User: The target is ribosomal RNA large subunit methyltransferase E from Alphaproteobacteria.

Target sequence: MANNLINNSRVKVKVKKGAKSVSSRRWLERQLNDPYVIAAKNDGYRSRSAYKLIEINEKYNLFKKGQAVVDLGSAPGGWSQVASKFIGSPNKGKIVSIDIQDVEPIEGVIFINGSIMDEEIITVIKQKLASKADLIISDMAPHASGHKSTDQTRSLLLAELALDAAIQLLKENGAFCCKLIRGKGEEDLVKNMRANFSEIKRFKPTASRKDSAEIFLIGLNFNNQDLA

Starting minibinder: MTLRRFLERKLRKVKNIEELEELFEDILDVFYDYGWLNDRVDEIMEEMIRKWFKRRGFSGEEMEEFLRAFRELRRAYE

Structure prediction before any mutation:
């Protein structure tokens, strides 16, 4: 009955996940010559992913001055930098970011070094924010395993976790934005989002690499409904 | 609690033991990568596994066999 777990399933899958491939060097060379990586360095952003969020905001106007924002799994902080700039924190609005990894402080960003799986984390986030959130953002992605279906499945789990957190944190009419690697199960996630948001958008930024299956899912006008 | 909400939703769609195994293999790997594993998370995962077995009408022996295998797999992440 549980024979698959006993038959060393960890050996079949998990040993391969730890391997550093020779192609990591060529991947690094592409990153160093990427114009968005160069731009991020010049503009003081911690990650090229900052430009993906800027592009999403240009299309959908997610950020407004004075908003309350939460960034889930925020390390190294590129999305938090973008959010803080657009909402005007700390002078206007608030952004709370959370990650288990330590993050170099960002002016205008309240950082929680902790786990989104902790029982008390929703309460702590609300306390630091002093309210529910207008917007929840998540750029969480799995470490590349070399297997597209595995990476897609794990991306889906992260997006689903981010949505489950967002449902507990969002104000009425709030918004949600998360990364997803397209694949099996995407429509179940969209159905779940559709039960909680009036509009669902899929968007692939120009800043995303063309050969990447990544997209961003955006939920607009949150209506608090319990799907359980 | 995010973890309970997530597990309740995912487990509702799990139809058999093979799917349960696949789900928790992926959960453990992702949670390990993100540093989310701890004793309390383990307790909740086991609680939800027991709930799934009971809802589906499996024997207590089948459930305990699965939990023993799950604990063995979990130890690989220590």
């Amino acid at each position: 009955m549980a024979n698959n777990l006993i038959n060393n399933s960890r050996v079949k899958v998990k040993v391969k996940k730890g391997a550093k491939s020779v192609s990591s060097r060529r991947w690094l060379e592409r990153q160093l010559n990427d114009p968005y990586v160069i731009a991020a360095k010049n503009d003081g952003y911690r990650s090229r992913s900052a430009y993906k969020l800027i592009e999403i905001n240009e299309k959908y106007n997610l950020f407004k001055k004075g908003q309350a924002v939460v960034d889930l799994g925020s390390a190294p902080g590129g999305w938090s930098q973008v959010a803080s700039k657009f909402i005007g924190s700390p002078n206007k609005g608030k952004i709370v970011s959370i990650d288990i990894q330590d993050v170099e402080p960002i002016e205008g960003v309240i950082f929680i070094n902790g786990s989104i799986m902790d029982e008390e984390i929703i309460t702590v986030i609300k306390q630091k924010l002093a309210s529910k959130a207008d917007l929840i953002i998540s750029d969480m992605a799995p470490h590349a395993s070399g297997h597209k279906s595995t990476d897609q499945t794990r991306s889906l789990l992260l997006a689903e976790l981010a949505l489950d957190a967002a449902i507990q944190l969002l104000k009425e009419n709030g918004a949600f934005c998360c990364k997803l690697i397209r694949g099996k199960g995407e429509e179940d996630l969209v159905k779940n989002m559709r039960a909680n948001f009036s509009e669902i958008k899929r968007f692939k930024p120009t800043a995303s690499r063309k050969d990447s299956a990544e997209i961003f899912l955006i939920g607009l006008n949150f209506n608090n409904q319990d799907l359980a | 609690m995010t973890l309970r909400r997530f597990l309740e939703r995912k487990l509702r769609k799990v139809k058999n033991i093979e799917e349960l195994e696949e789900l928790f293999e992926d959960i453990l790997d992702v949670f390990y990568d993100y540093g989310w594993l701890n004793d309390r998370v383990d307790e909740i995962m086991e609680e939800m596994i027991r709930k799934w077995f009971k809802r589906r009408g499996f024997s207590g022996e089948e459930m305990e066999e699965f939990l023993r295998a799950f604990r063995e797999l979990r130890r690989a992440y220590e």

Model: All structures and binding outcomes here are computed predictions, not measurements.

User: What does p.Arg5Phe + p.Arg9Lys do to the binder?

Model: Predicted affinity decreases sharply. Phe5 still lies against target Asp164 but loses arginine's salt bridge to Asp226. Lys9 pairs with target Asp164 alone, whereas Arg9 also reaches Glu160. Poorer pairing with these acidic residues probably explains the drop, and the starting design remains the baseline.

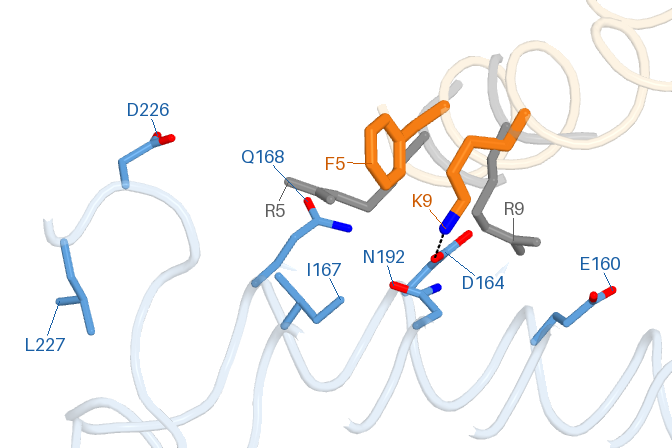
p.Arg5Phe + p.Arg9Lys, with old side chains gray, new ones orange, and target residues including Glu160, Asp164 and Asp226 blue. Dashes in these pictures mark polar contacts in a single prediction; a bond that most other predictions lack is treated as absent in the text.

User: And p.Arg5Pro + p.Ala76Val?

Model: This variant comes out far behind in the prediction. Pro5 gives up target Asp164 and Asp226, and binder Arg9 loses its bridge to target Glu160. Proline may also distort the first helix, since it lacks a backbone amide hydrogen. Position 76 has no steady target contact either way.

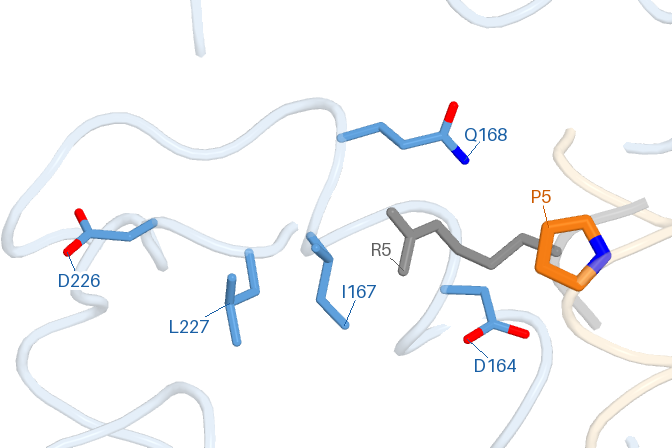
p.Arg5Pro beside target Asp164, Gln168 and Asp226.

User: What about p.Phe6Arg + p.Arg40His?

Model: Predicted affinity is much lower. Arg6 forms salt bridges with target Glu160 and Asp164 but abandons phenylalanine's packing against Leu157 and Leu161, and the binder shifts. His40 replaces a salt bridge to target Glu119 with a hydrogen bond and packing. The new charge pairs seem a poor exchange for covering the leucines.

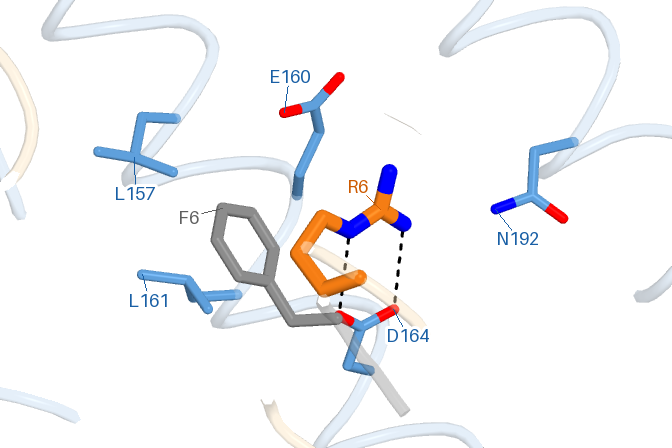
p.Phe6Arg among target Leu157, Glu160, Leu161 and Asp164.

User: How does p.Met1Gly + p.Arg9Lys + p.Tyr34Lys fare?

Model: It is inferior by the score. Gly1 loses packing against target Glu119, and Lys9 again misses Glu160. Lys34 keeps tyrosine's hydrogen bond to the target's Ala141 backbone and its contact with Leu158, but not its packing on Met140 and Ala141. The binder also moves, and the three effects cannot be separated.

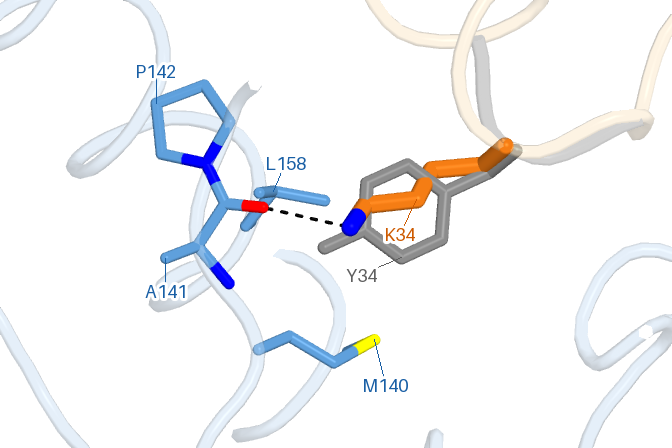
p.Tyr34Lys near target Met140, Ala141 and Leu158.

User: What happens with p.Thr2Val + p.Asp26Asn?

Model: Predicted affinity increases, and this becomes the baseline. Thr2 touches target Asp164 and Ala165 and hydrogen-bonds to Gln168; Val2 settles against Ile122 and Ala165, nonpolar partners that plausibly suit a methyl in place of a hydroxyl. In the second helix, Asn26 trades a salt bridge with target Arg154 for a hydrogen bond and packing. Either mutation could supply the gain.

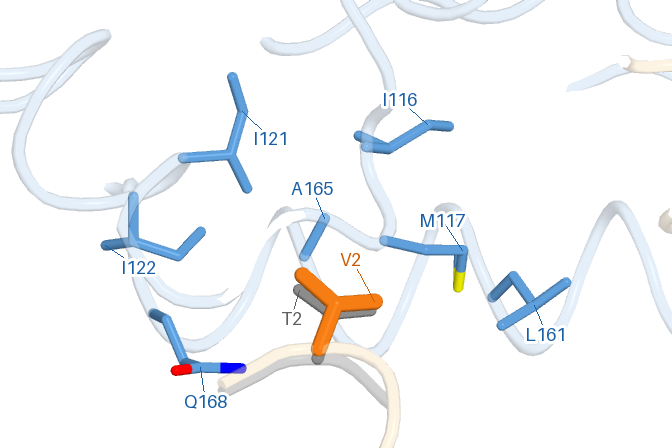
p.Thr2Val with target Ile122, Ala165 and Gln168.

User: And p.Asn26Asp + p.Tyr34Ile?

Model: The pair is predicted to be harmful. The restored Asp26 rests against target Thr153 instead of engaging Arg154. Ile34 retains target Leu158 but loses Met140 and, having no hydroxyl, the hydrogen bond to Ala141. Tyrosine's reach may matter, though the reversion clouds that reading.

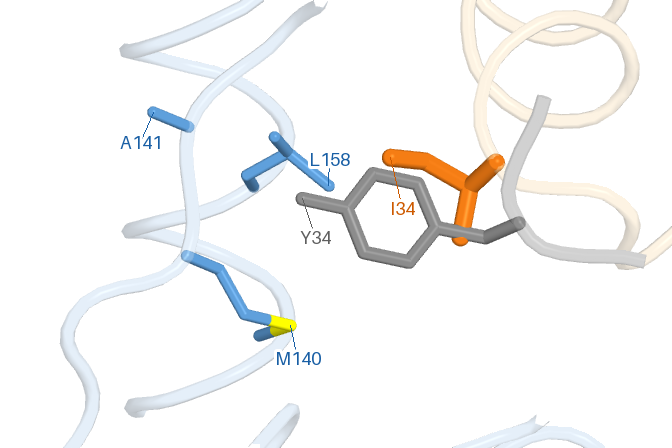
p.Tyr34Ile beside target Met140, Ala141 and Leu158.

User: How about p.Met1Gly + p.Arg40Ala + p.Ala76Leu?

Model: Predicted affinity is lower. Target Glu119 loses both Met1's packing and Arg40's salt bridge, and its new contacts with binder Arg4 and Ile44 apparently do not compensate. Binder Asn26 also lets go of target Arg154, while Leu76 finds no steady partner.

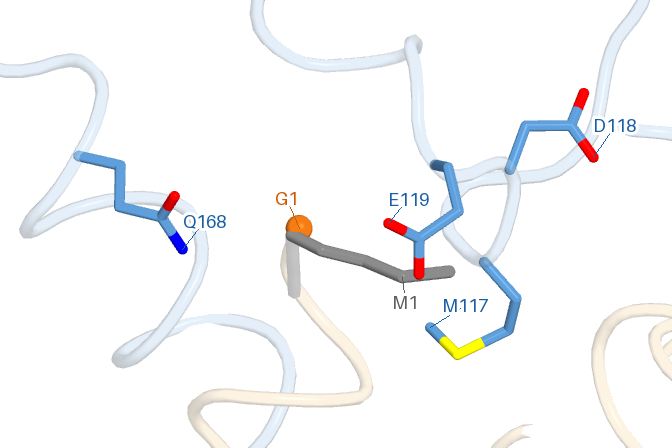
p.Met1Gly near target Glu119 and Gln168.

User: What does p.Leu3Val + p.Arg9Asn do?

Model: It is far inferior by the score. Val3 preserves leucine's contact with target Met117, but the short, neutral Asn9 only grazes Asp164 and loses the bridges to both it and Glu160. That makes position 9 the likelier cause.

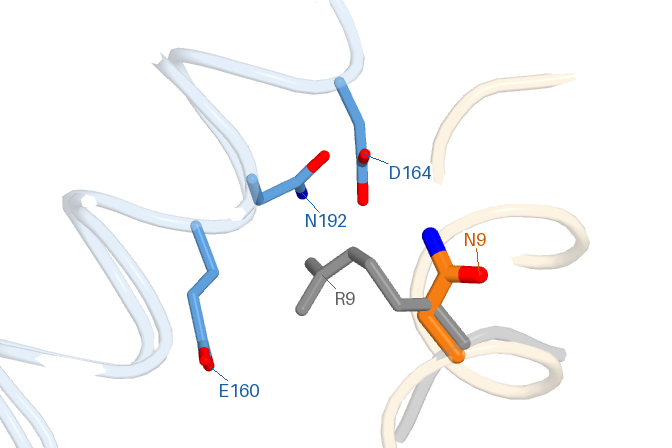
p.Arg9Asn with target Glu160, Asp164 and Asn192.

User: And p.Arg9Ser + p.Asn26Gln + p.Ile27Ala?

Model: Predicted affinity decreases steeply. Ser9 forfeits both of arginine's salt bridges, and Gln26 leaves target Arg154 for Thr153. Ala27, like isoleucine, hardly meets target Leu157, although a smaller side chain could loosen the binder's own packing.

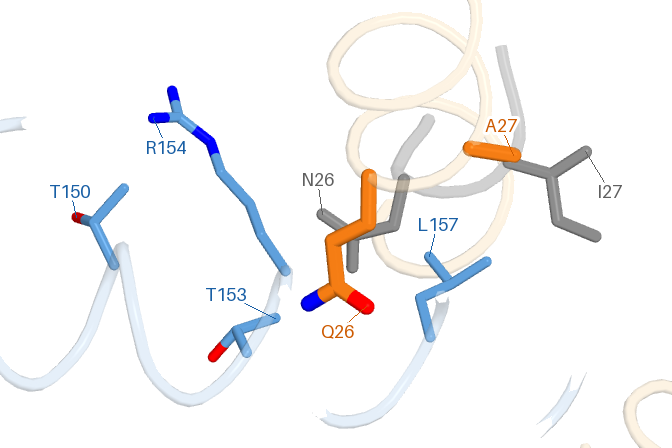
p.Asn26Gln + p.Ile27Ala alongside target Thr153, Arg154 and Leu157.

User: What about p.Phe6Ile + p.Val30Arg?

Model: This is predicted to be very harmful. In the baseline, Phe6 covers target Leu157, Glu160 and Leu161, while Val30 sits against Arg154 and Leu158. The variant cannot be placed reliably, so its contacts are unknown. A long, positive side chain beside target Arg154 could bring both crowding and repulsion.

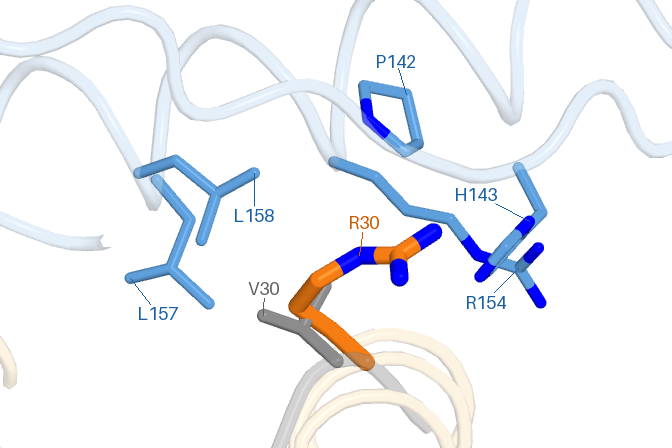
p.Val30Arg near target His143, Arg154 and Leu158.

User: How does p.Met1Arg + p.Glu25Ile compare?

Model: It comes out behind in the prediction. Arg1 keeps the backbone hydrogen bond to target Gln168 but loses methionine's packing on Glu119, and binder Arg5 slips off target Ile167. Position 25 has no steady target partner before or after, so the contacts offer only a partial explanation.

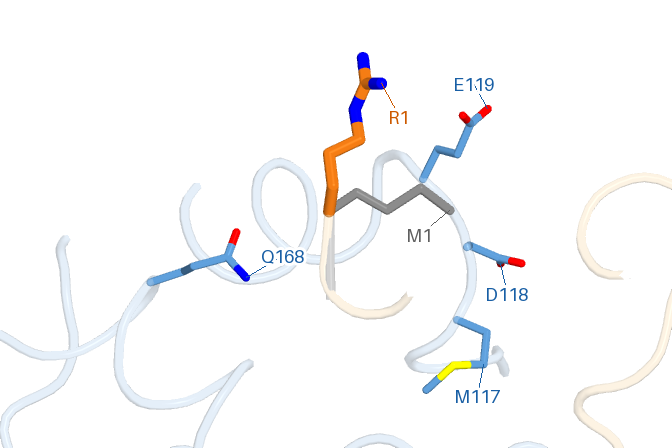
p.Met1Arg beside target Glu119 and Gln168.

User: And p.Lys10Ala + p.Leu23Val + p.Ile27Leu?

Model: Predicted affinity is far lower. Ala10 removes a salt bridge and packing with target Glu160, and binder Arg9 stops packing there too. Val23 loses a faint contact with target Leu157, while Leu27 gains a firmer one. Weaker engagement of Glu160 is a plausible cause, though not an isolated one.

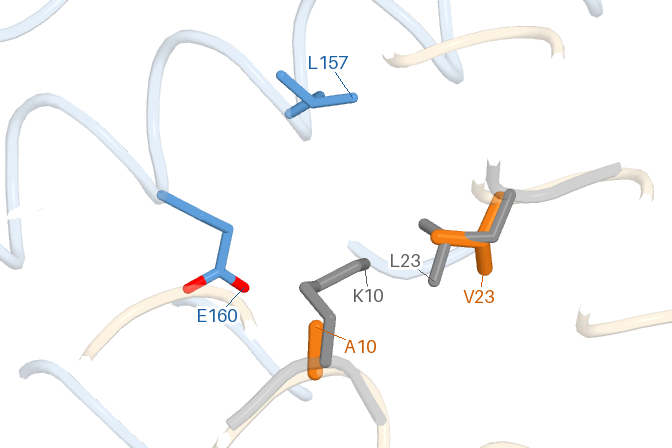
p.Lys10Ala + p.Leu23Val with target Leu157 and Glu160.

User: What happens with p.Val2Ala + p.Arg9His + p.Ala76Met?

Model: By the score, it is greatly inferior. Ala2 loses valine's packing against target Ile122 and Ala165. His9, shorter than arginine and usually neutral, holds neither target Glu160 nor Asp164. Met76 merely brushes target Lys12, probably too little to offset those losses.

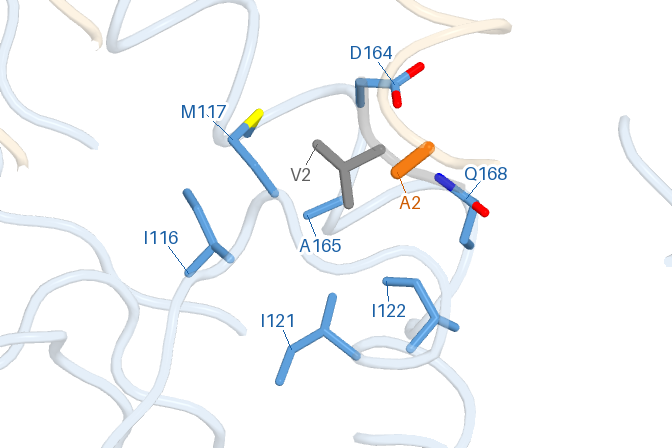
p.Val2Ala among target Ile122, Asp164, Ala165 and Gln168.

User: How about p.Asp29Gln + p.Asp33Glu?

Model: Predicted affinity is higher, so both join the baseline. Gln29 stays against target Arg154 without aspartate's salt bridge. Glu33 keeps the contact with target His143 and adds a hydrogen bond to its backbone, perhaps thanks to one extra carbon of reach. The bridge at position 29 appears dispensable in this combination.

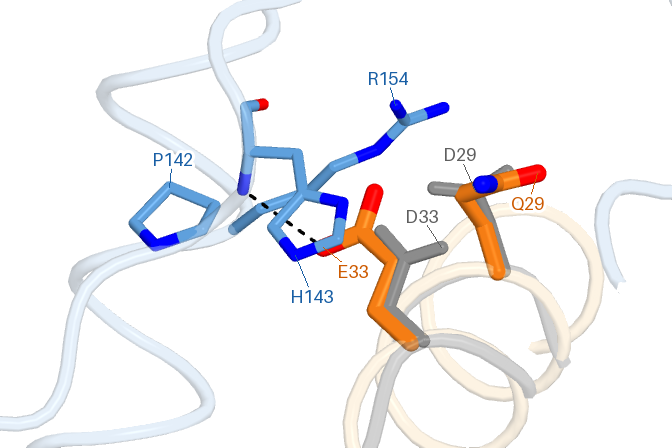
p.Asp29Gln + p.Asp33Glu near target Pro142, His143 and Arg154.

User: And p.Ile17Pro + p.Tyr32Trp + p.Ala76Gly?

Model: This variant comes out ahead in the prediction and becomes the baseline. None of the new residues steadily touches the target, and the old Tyr32 only skims target Lys12. Binder Arg5 gains packing on target Gln168, but the contacts do not clearly explain the result. An effect on the binder's own shape is possible.

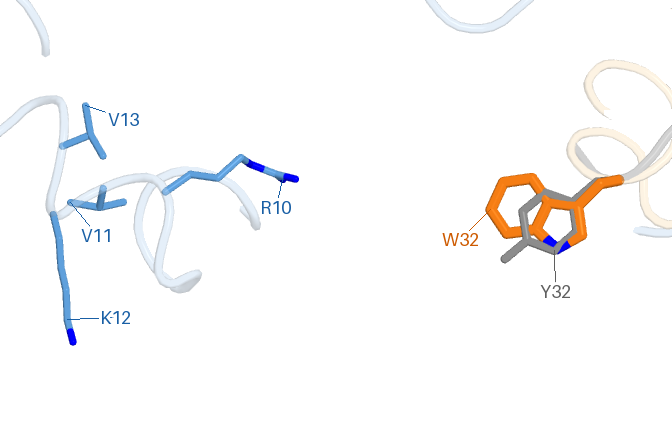
p.Tyr32Trp with target Arg10, Val11, Lys12 and Val13.

User: What does p.Arg5Gly + p.Phe6Leu + p.Phe31Tyr do?

Model: Predicted affinity decreases greatly. Gly5 loses arginine's bridge to target Asp164 and its packing on Ile167 and Gln168, and may make the helix less stable. Leu6 keeps the same target partners as phenylalanine, and Tyr31 still meets target Met117 and Leu161. Suspicion falls mainly on position 5, although binder Val2 and Leu3 also lose contacts.

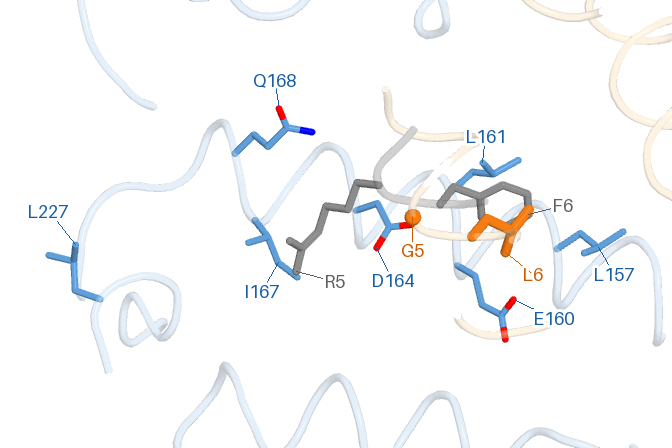
p.Arg5Gly + p.Phe6Leu beside target Leu157, Leu161, Asp164 and Ile167.

User: How does p.Asn26Thr + p.Trp36Tyr fare?

Model: It is predicted to be harmful. From its loop, Trp36 spans target Ser115, Ile116, Met117, Met140, Leu158 and Leu161, whereas Tyr36 reaches only Ile116 and Met117. The smaller ring seems to underfill this largely nonpolar patch. Thr26 also loses asparagine's hydrogen bond to target Arg154.

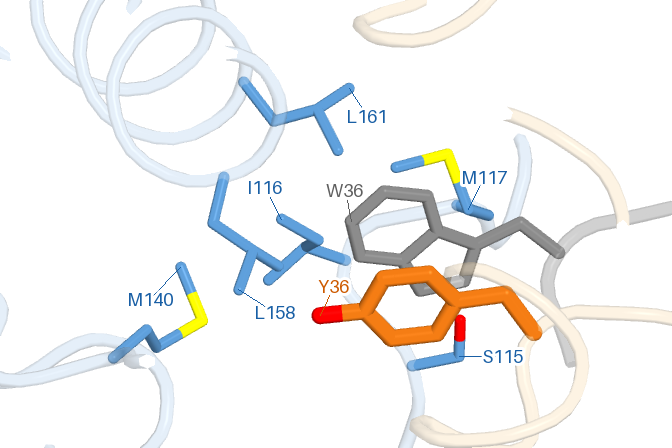
p.Trp36Tyr among target Ile116, Met117, Met140, Leu158 and Leu161.

User: And p.Val2Ser + p.Asn26Gln?

Model: Predicted affinity decreases. Polar Ser2 gives up valine's packing against target Ile116, Ile122 and Ala165, and nearby binder Arg5 loses packing too. Gln26 keeps the hydrogen bond to target Arg154 here, which points toward position 2 as the main cost.

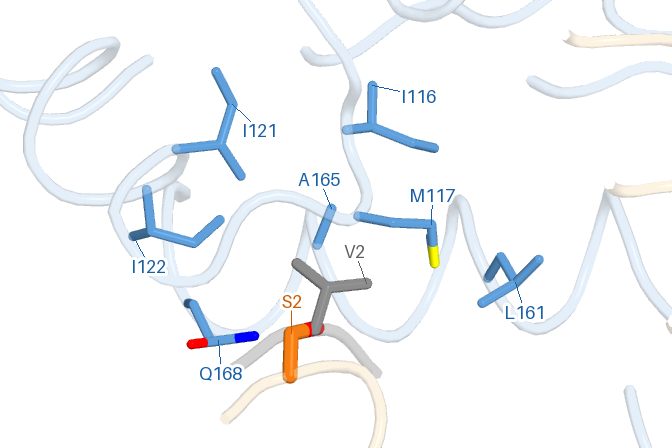
p.Val2Ser near target Ile116, Ile122, Ala165 and Gln168.

User: Which design is best overall?

Model: The current baseline, which is far superior to the start by the score and has a confidently predicted interface. It carries p.Thr2Val + p.Ile17Pro + p.Asp26Asn + p.Asp29Gln + p.Tyr32Trp + p.Asp33Glu + p.Ala76Gly.

Final sequence: MVLRRFLERKLRKVKNPEELEELFENILQVFWEYGWLNDRVDEIMEEMIRKWFKRRGFSGEEMEEFLRAFRELRRGYE

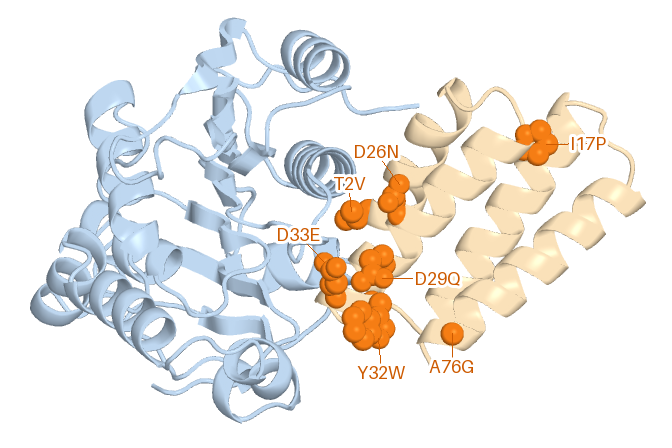
The final complex, with the target pale blue, the binder pale orange and side chains that differ from the start as orange spheres.

User: What does this target want from a binder?

Model: The predictions favor long, positive side chains along the first helix, with Arg5, Arg9 and Lys10 facing target Glu160 and Asp164. Beside them, they favor nonpolar coverage: Val2 against target Ile116, Ile122 and Ala165, Phe6 over Leu157 and Leu161, Leu3 and Phe31 on Met117, and a broad Trp36 reaching from Ile116 to Leu158.

Around that core, the favored design hydrogen-bonds Tyr34 and Glu33 to the target backbone at Ala141 and His143. It meets target Arg154 with the neutral Asn26, Gln29 and Val30, and pairs Arg40 with target Glu119.

The predictions disfavor variants that replace the basic residues at binder positions 5, 9 and 10, put charge at 6 or 30, shrink Val2 or Trp36, or replace Met1 or Tyr34. Because every variant combines mutations, each single-position preference remains an inference.